# Side-chain recognition between an antibody Fv and an ATLF-like domain

The target is an ATLF-like domain-containing protein from Eubacteriales.

Target sequence: MAPLLDSRVLKAYQELHFDITIDGSVSYAGYFDARKQSITLREESDTVYHELGHFVAFIAGNVDTKANFQAIYQQEKNSFTGSRRIYAIQNASEYFAECFREYTLNPATLKSTCPQTFEAITNALDKITDNQVAQAKAFYGSIWTK

Starting Fv, with heavy (HC) and light (LC) chains each numbered sequentially: VH: DVQLQESGPSLVKPSQTLSLTCSVTGDPSKVDLASWIRKFPGNRLEYMGYVDFKGNTYYNPSLKSRISITRDTSKNQYYLDLNSVTTEDTATYYCANDDLEYWGQGTLVTVSA VL: DIVLTQSPATLSVTPGNSVSLSCRASQSISKFVHWYQQKSHESPRLLIKAANKLESGIPSRFSGSGSGTDFTLSINSVETEDFGMYFCQQYHNWPLTFGGGTKLEIK

The predicted pose of the binder on its target:
């Protein structure tokens, strides 16, 4: 479970019937799959917040793929001080996800080192509304089985 | 814990493709991103590139037209192909994990006619 | 590419004495430097991450300091098993780069 998670994210995650599975047989620490409505973790860990960062980017309108966030990533990736730096800064999507973990666990540090990224995550969280959840259900409902 | 081990030919002729395998045993989740590094005679180290478990790659621009790094997801193996080698590619080749914390033992590849 | 310049190239020391090894970056790399030890016929061994964080299992006589462009690896009371090559490596941005190394040898 993710006890420090923003309540808007938790509500949306549950309403969209996403789940979290622990599977010790997988070869990776964690994986988010929007099509399967799932997060899979090899073990319980703060990696769950990284994968929930992918969910936030997804439900907020694929923020990680948009030109404005791509620009923020290019400008601020070199200031990132969080864990798994080599993996985290490889592209904007992994950067967003790992910065969401830092936003949740060490918000003052992230705000200080990556202020535009911090603001982008704040704005993404503000987009997680009941209307946004309803739009996701309408758009993806024919693909989702849960 | 995790262990990485390089394997492949120790001698390659100029103009051929150098092909190496990195085998991962233990906890494969310690290698979400696998890197290749080489050490030239004279102790100069060069970062060659990576592949992650999702298939994303990075290649050092100095090698970009010659290098390919791939993964077999079912075998926990990573592969390095370096095309059109010359004697200047003689080096000890290493694979390493995400943070370059765990390294293989290294394999010396000599490029000689 | 970010160039890391290590000095001195060779450092001769009597066991029991303390030494400092230098790594200078061509631009600011914050604290994104690792230090490695490599003995003959072995793979590199991570000693220090993020400029100053001692890796688990590494003796406390090793320490690191610095940020920005100037970094130091210190060995308090060198032991005979400490002789070998020492490399700094930056992970600020790609390509990742290594210093030219410092050879620590018995005086």
């Amino acid at each position: 479970m993710a006890p420090l998670l923003d309540s808007r994210v938790l509500k949306a995650y549950q309403e969209l019937h996403f789940d979290i599975t622990i599977d010790g047989s997988v070869s990776y620490a964690g994986y988010f799959d929007a099509r399967k409505q799932s997060i899979t973790l090899r073990e319980e860990s703060d990696t769950v917040y990284h994968e929930l960062g992918h969910f936030v980017a997804f439900i907020a309108g694929n923020v990680d793929t948009k030109a404005n966030f791509q620009a923020i990533y290019q400008q601020e990736k070199n200031s990132f001080t969080g864990s798994r730096r080599i993996y985290a800064i490889q592209n904007a999507s992994e950067y967003f996800a790992e910065c969401f973990r830092e936003y949740t666990l060490n918000p003052a540090t992230l705000k200080s080192t990556c202020p535009q990224t911090f603001e982008a995550i704040t704005n993404a969280l503000d987009k997680i509304t009941d209307n946004q959840v309803a739009q996701a259900k309408a758009f993806y409902g024919s693909i989702w089985t849960k | 814990d995790v262990q990485l081990q390089e394997s492949g030919p120790s001698l390659v002729k100029p103009s051929q493709t150098l092909s190496l395998t990195c085998s991962v045993t233990g906890d494969p989740s310690k290698v979400d991103l696998a890197s290749w590094i080489r050490k030239f005679p004279g102790n100069r180290l060069e970062y060659m590139g990576y592949v992650d478990f999702k298939g994303n790659t990075y290649y050092n621009p100095s090698l970009k037209s010659r290098i390919s790094i791939t993964r077999d997801t079912s075998k926990n193996q990573y592969y390095l192909d370096l095309n059109s080698v010359t004697t200047e590619d003689t080096a000890t080749y290493y694979c390493a994990n995400d943070d370059l914390e765990y390294w293989g033992q290294g394999t010396l590849v000599t490029v000689s006619a | 590419d970010i160039v890391l310049t290590q000095s001195p190239a060779t450092l001769s020391v009597t066991p029991g004495n303390s030494v400092s090894l230098s790594c200078r970056a061509s631009q600011s790399i914050s604290k994104f430097v690792h230090w490695y030890q490599q003995k003959s016929h072995e793979s590199p061994r991570l000693l220090i991450k993020a400029a100053n964080k001692l890796e688990s299992g590494i003796p406390s006589r090793f320490s690191g300091s610095g940020s920005g462009t100037d970094f130091t690896l210190s060995i308090n009371s060198v032991e005979t098993e400490d002789f070998g090559m020492y490399f700094c490596q930056q992970y600020h941005n790609w390509p990742l780069t290594f210093g030219g190394g410092t050879k620590l040898e018995i005086k």

The structures and binding effects described here all come from computation rather than measurement.

## Round 1: HC N56D, HC D99E and LC F32L

With HC N56D, HC D99E and LC F32L together, computed binding goes down sharply. No reliable binding geometry emerges, so only the original contacts can be examined.

HC Asn56 grazes target Gln90 and Asn91, and HC Asp99 grazes target Arg84 and Ile86. LC Phe32 is more engaged, lying against target Thr81 and Arg85. Losing its flat ring could be costly, but the added charge at HC 56 or the longer acid at HC 99 could also be responsible. The starting Fv remains the template, the best design so far.

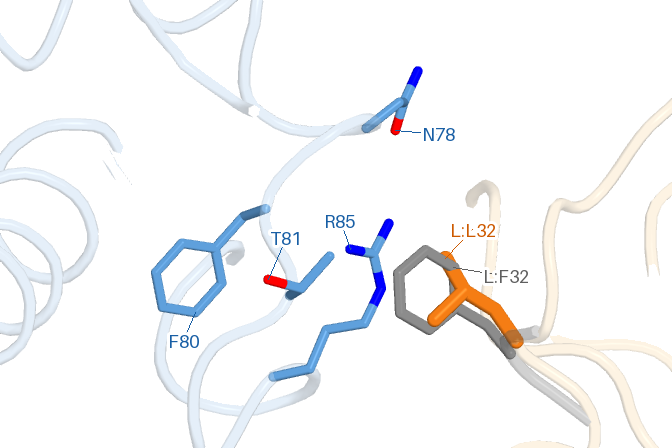
LC F32L overlaid on the template pose near target Thr81 and Arg85, with the old side chain gray, the new one orange and target residues blue. Each close-up shows one of several predicted models, with close polar atoms joined by dashes; only those that persist from model to model count as bonds in the text.

## Round 2: HC D98E

HC D98E sends computed binding far down. Asp98, in CDR-H3, makes only glancing contact with target Ile86, and the glutamate variant cannot be placed with confidence. That small contact does not explain the loss. Since the charge is preserved, the extra methylene may misplace the carboxylate or disturb the loop. Aspartate stays.

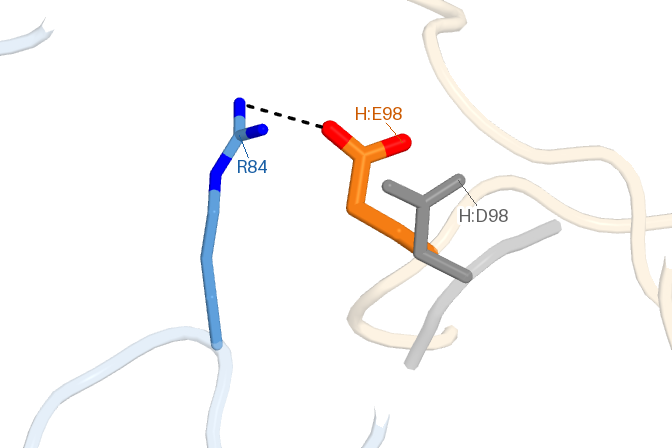
HC D98E with target Arg84.

## Round 3: LC Y91S

Under LC Y91S, computed binding goes down by a wide margin. Tyr91, in CDR-L3, rests against target Arg85 and Ile86 while its backbone hydrogen-bonds to Arg85. The serine variant yields no dependable complex. Serine has the same backbone groups, so the likely deficit is the ring, which covers nonpolar surface on the target helix and may steady the loop. The template is unchanged.

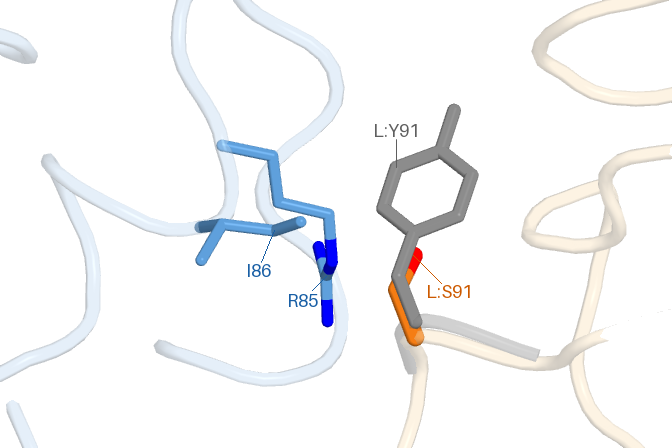
LC Y91S overlaid on the template pose beside target Arg85 and Ile86.

## Round 4: HC D52S, LC N93D and LC W94Q

Combining HC D52S, LC N93D and LC W94Q makes computed binding go up.

In CDR-H2, Asp52 contacts target Tyr87 and hydrogen-bonds to target Gln90, whereas Ser52 only brushes them. HC Tyr50 also lets go of Gln90, and HC Asn56 becomes its hydrogen-bond partner. LC Asp93 forms a hydrogen bond to target Asn78, which the asparagine merely approached. LC Trp94 covers target Ile86, Ile89 and Gln90, but Gln94 retains just a light touch on Ile86.

The tryptophan's broad contact is therefore dispensable in this combination. The new hydrogen bonds or reduced crowding around target Gln90 may compensate, although no substitution can be credited alone. All three enter the template.

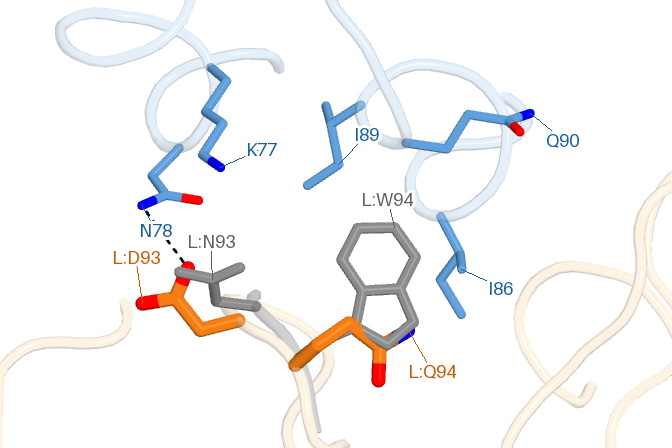
LC W94Q and LC N93D with target Asn78, Ile86, Ile89 and Gln90.

## Round 5: HC L33P

HC L33P brings computed binding steeply down. Leu33, in CDR-H1, sits against target Ile86 and Tyr87, a natural setting for a hydrophobic side chain. With proline, the complex is no longer confidently modelled. Proline reaches less far, lacks a backbone NH and restricts the chain, so both packing and loop shape may suffer. Leucine is retained.

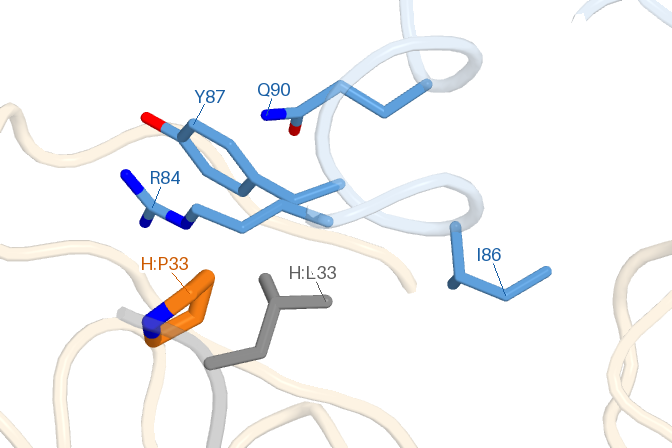
HC L33P with target Arg84, Ile86, Tyr87 and Gln90.

## Round 6: HC P28I, HC S52D and HC F53H

For HC P28I, HC S52D and HC F53H as a set, computed binding goes down heavily.

Locally, the new residues look reasonable. HC Ile28 keeps the proline's contacts with target Ser27 and Arg42. HC Asp52 recovers its interactions with target Tyr87 and Gln90, and HC Tyr50 returns to Gln90. HC His53 touches target Tyr28 and Tyr87, as phenylalanine does, and adds a hydrogen bond to the backbone of target Gly30. HC Asp32 gains one to the backbone of target Ala29.

The losses lie in CDR-H1. HC Asp27 gives up its salt bridge to target Arg42, and HC Ser29 loses both its backbone hydrogen bond with target Ser27 and its contact with target Tyr28. These anchors may outweigh the added bonds, but the responsible substitution is not isolated. None is kept.

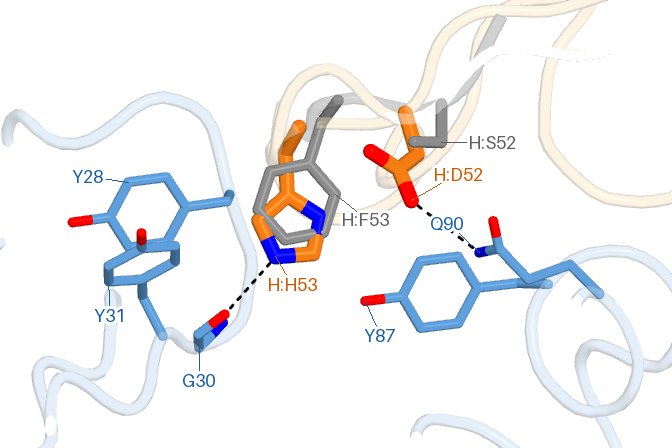
HC F53H and HC S52D with target Tyr28, Gly30, Tyr87 and Gln90.

## Round 7: HC S29T, HC D99V and LC D93H

HC S29T, HC D99V and LC D93H jointly drive computed binding far down, leaving no trustworthy pose.

Each replaces a hydrogen-bonding residue. HC Ser29 pairs backbone to backbone with target Ser27, HC Asp99 now bonds to the backbone of target Ile86, and LC Asp93 bonds to target Asn78. Threonine adds a branch, valine removes a polar group, and histidine exchanges an acid for a ring. Any of these could matter, and the template stands.

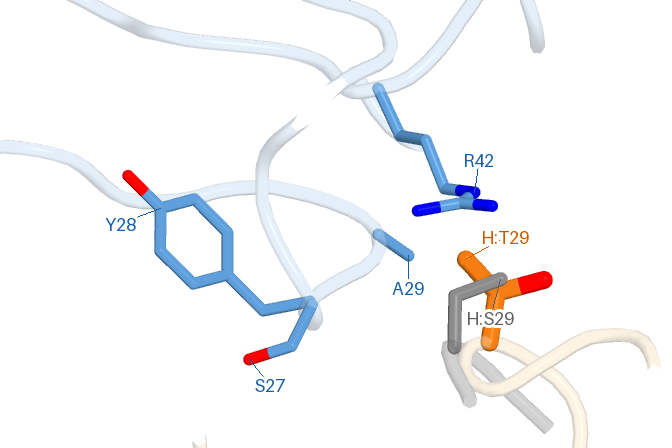
HC S29T overlaid on the template pose near target Ser27, Tyr28 and Ala29.

## Round 8: HC K54Q

Computed binding goes down with HC K54Q. Lys54, in CDR-H2, lies along target Tyr31 and forms a salt bridge with target Glu94. Glutamine instead hydrogen-bonds to Glu94 and target Tyr87, and packs against the latter. Nearby, HC Ser52 gains a bond to target Gln90, while HC Phe53 loses contact with Tyr87. Neutral hydrogen bonds apparently do not make up for the charge pair and the lost packing, so lysine remains.

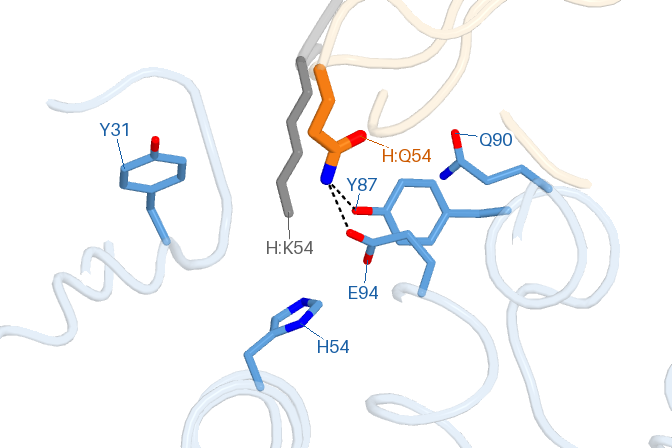
HC K54Q with target Tyr31, Tyr87 and Glu94.

## Round 9: HC L33T

After HC L33T, computed binding goes down a long way. Threonine still meets target Tyr87 but no longer reaches target Ile86, which also loses contact with LC Tyr91. New packing of HC Ser52 on Tyr87 and HC Asp99 on target Arg85 does not rescue the design. As with proline, a shorter side chain seems a poor substitute for leucine against this helix. The substitution is dropped.

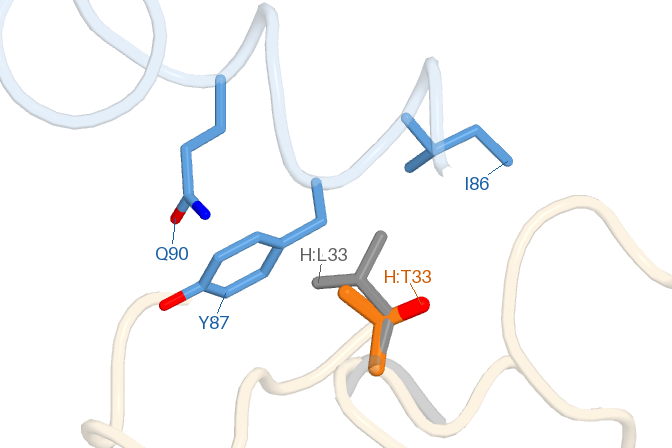
HC L33T with target Ile86, Tyr87 and Gln90.

## Round 10: LC L96V

LC L96V leaves computed binding about level. Leu96, in CDR-L3, packs against target Ile86, which the shorter valine only skims. Meanwhile HC Ser52 settles against target Tyr87, and HC Asp99 against target Arg85. These gains may offset the loss, or the leucine contact may contribute little. The template keeps leucine.

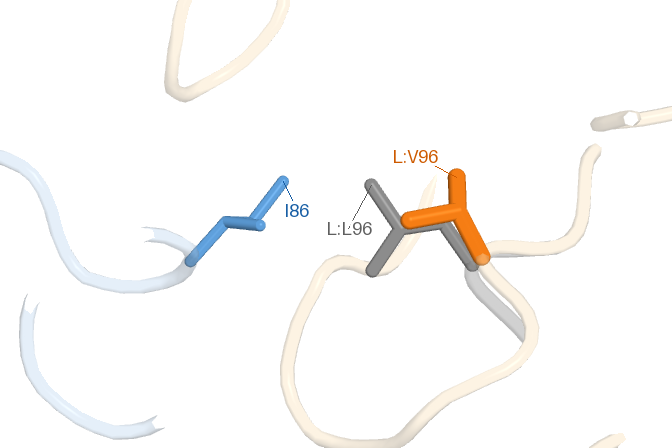
LC L96V beside target Ile86.

## Round 11: LC H92Y

With LC H92Y, computed binding goes up. Both residues lie against target Asn78 and hydrogen-bond through their backbone to target Arg85, so the contacts do not account for the gain. The larger ring may cover the site more fully or stabilize CDR-L3. Tyrosine joins the template.

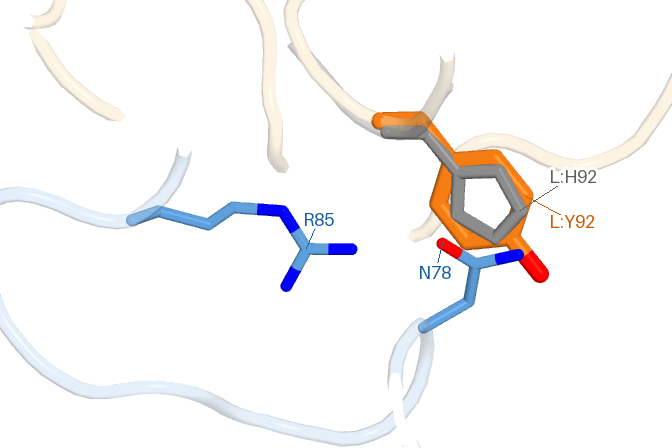
LC H92Y with target Asn78 and Arg85.

## Round 12: HC D32P

HC D32P takes computed binding up. Asp32, in CDR-H1, forms a salt bridge with target Arg84 and contacts target Tyr87. Proline forfeits the charge pair but packs against both residues. The backbone of HC Lys30 now hydrogen-bonds to Arg84, and HC Phe53 gains contact with target Tyr31. In exchange, HC Leu33 and HC Asp99 lose their hold on target Ile86.

Proline may fix the loop in a favorable shape while offering a nonpolar face to Tyr87. The contrast with HC L33P shows how local the preference for proline can be. This substitution is carried forward.

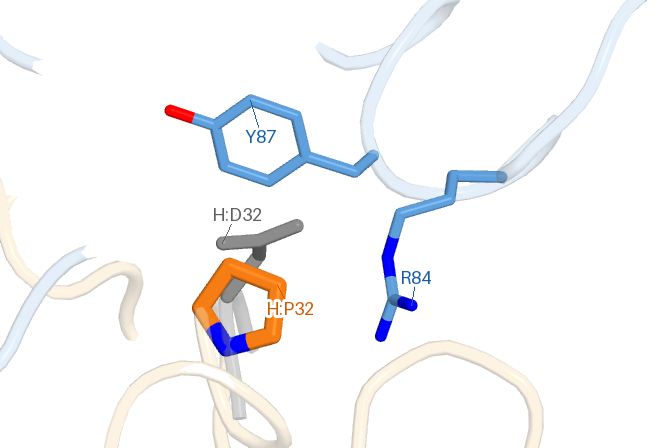
HC D32P with target Arg84 and Tyr87.

## Round 13: HC P28E, HC L33R and LC D93A

When HC P28E, HC L33R and LC D93A are combined, computed binding goes down greatly, and the Fv adopts a different pose.

HC position 28 leaves target Ser27 and makes a backbone hydrogen bond to target Arg84. HC Arg33 abandons the leucine's partner, target Tyr87, to hydrogen-bond with target Thr81, touch target Thr109 and pair with target Glu102. LC position 93 leaves target Asn78 and grazes target Ala108. A charged group may be unwelcome in the leucine's place, though the three effects cannot be separated. The template is retained.

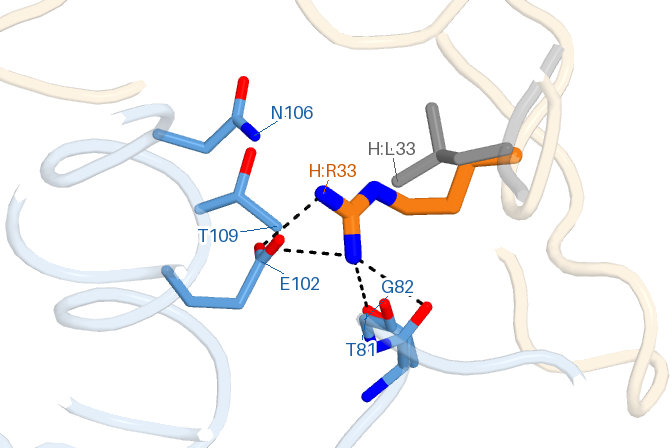
HC L33R, with the earlier binder overlaid on the new pose, near target Thr81, Glu102 and Thr109.

## Round 14: HC K54M

HC K54M pushes computed binding sharply down, and no convincing complex forms in the model. Methionine resembles the hydrocarbon stem of lysine and could in principle lie along target Tyr31, but it cannot form the salt bridge with target Glu94. Taken with the milder loss for glutamine, this suggests that a positive charge serves best, a neutral hydrogen-bond donor less well, and a nonpolar tip worst. Lysine stays.

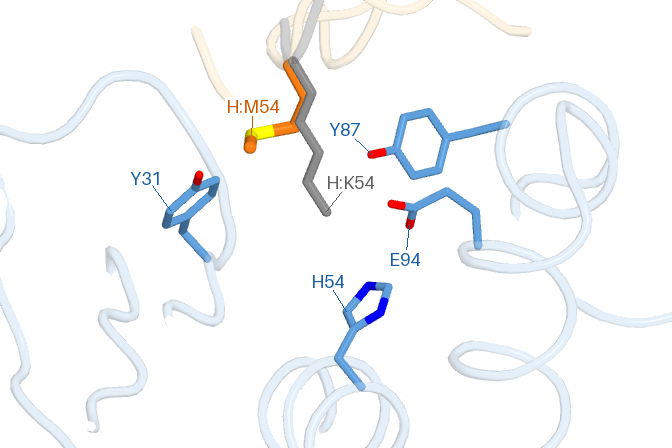
HC K54M overlaid on the template pose near target Tyr31 and Glu94.

## Round 15: HC S29G

Computed binding goes far down on making HC S29G. Ser29 nestles against target Tyr28 and Ala29 and shares a backbone hydrogen bond with target Ser27, whereas the glycine variant has no well-defined pose. Glycine could make the same bond, but it removes the side chain and probably loosens the loop. The site may need serine's particular size, although threonine was tested only alongside other substitutions. Serine is kept.

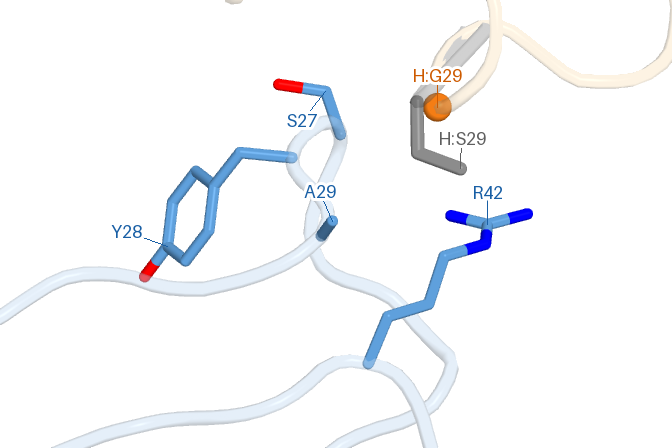
HC S29G overlaid on the template pose near target Ser27, Tyr28 and Ala29.

## The resulting design

The best design is the template from round 12, carrying HC D32P, HC D52S, LC H92Y, LC N93D and LC W94Q. Its computed binding is far above that of the starting Fv, and its interface is predicted with confidence.

Final sequences: VH: DVQLQESGPSLVKPSQTLSLTCSVTGDPSKVPLASWIRKFPGNRLEYMGYVSFKGNTYYNPSLKSRISITRDTSKNQYYLDLNSVTTEDTATYYCANDDLEYWGQGTLVTVSA VL: DIVLTQSPATLSVTPGNSVSLSCRASQSISKFVHWYQQKSHESPRLLIKAANKLESGIPSRFSGSGSGTDFTLSINSVETEDFGMYFCQQYYDQPLTFGGGTKLEIK

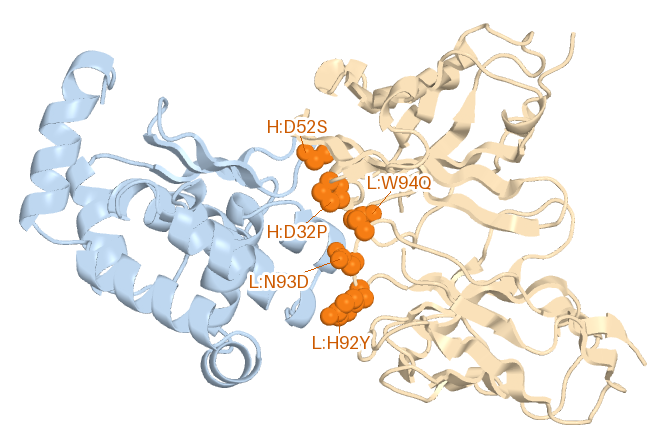
The whole final complex, with the target pale blue, the binder pale orange and side chains that differ from the start as orange spheres.

## What the predictions favor against this target

Along the target surface from Arg84 to Tyr87, the predictions favor rings and nonpolar side chains. HC Pro32 and HC Leu33 meet target Tyr87, LC Tyr91 covers target Arg85 and Ile86, and LC Phe32 lies against target Thr81 and Arg85. HC Phe53 links target Tyr87 with target Tyr28 and Tyr31. Beside target Asn78, tyrosine is preferred to histidine at LC 92.

Polar anchors complete the interface. HC 54 calls for a positive charge facing target Glu94, and HC 29 for serine against the target's Ser27 loop. HC 98 favors aspartate over glutamate, and in the final model it pairs with target Arg84 and contacts Tyr87. HC Asp27 pairs with target Arg42 and HC Asn56 bonds to target Gln90, though neither is tested alone.

The predictions argue against shortening HC Leu33, removing the ring of LC Tyr91, neutralizing HC Lys54, lengthening HC Asp98 or placing glycine at HC 29. There is more latitude at LC 96 and, within the combination tested, at HC 52 and LC 94. Added hydrogen bonds and salt bridges are no guarantee of better computed binding, and appear useful only when the surrounding fit is preserved.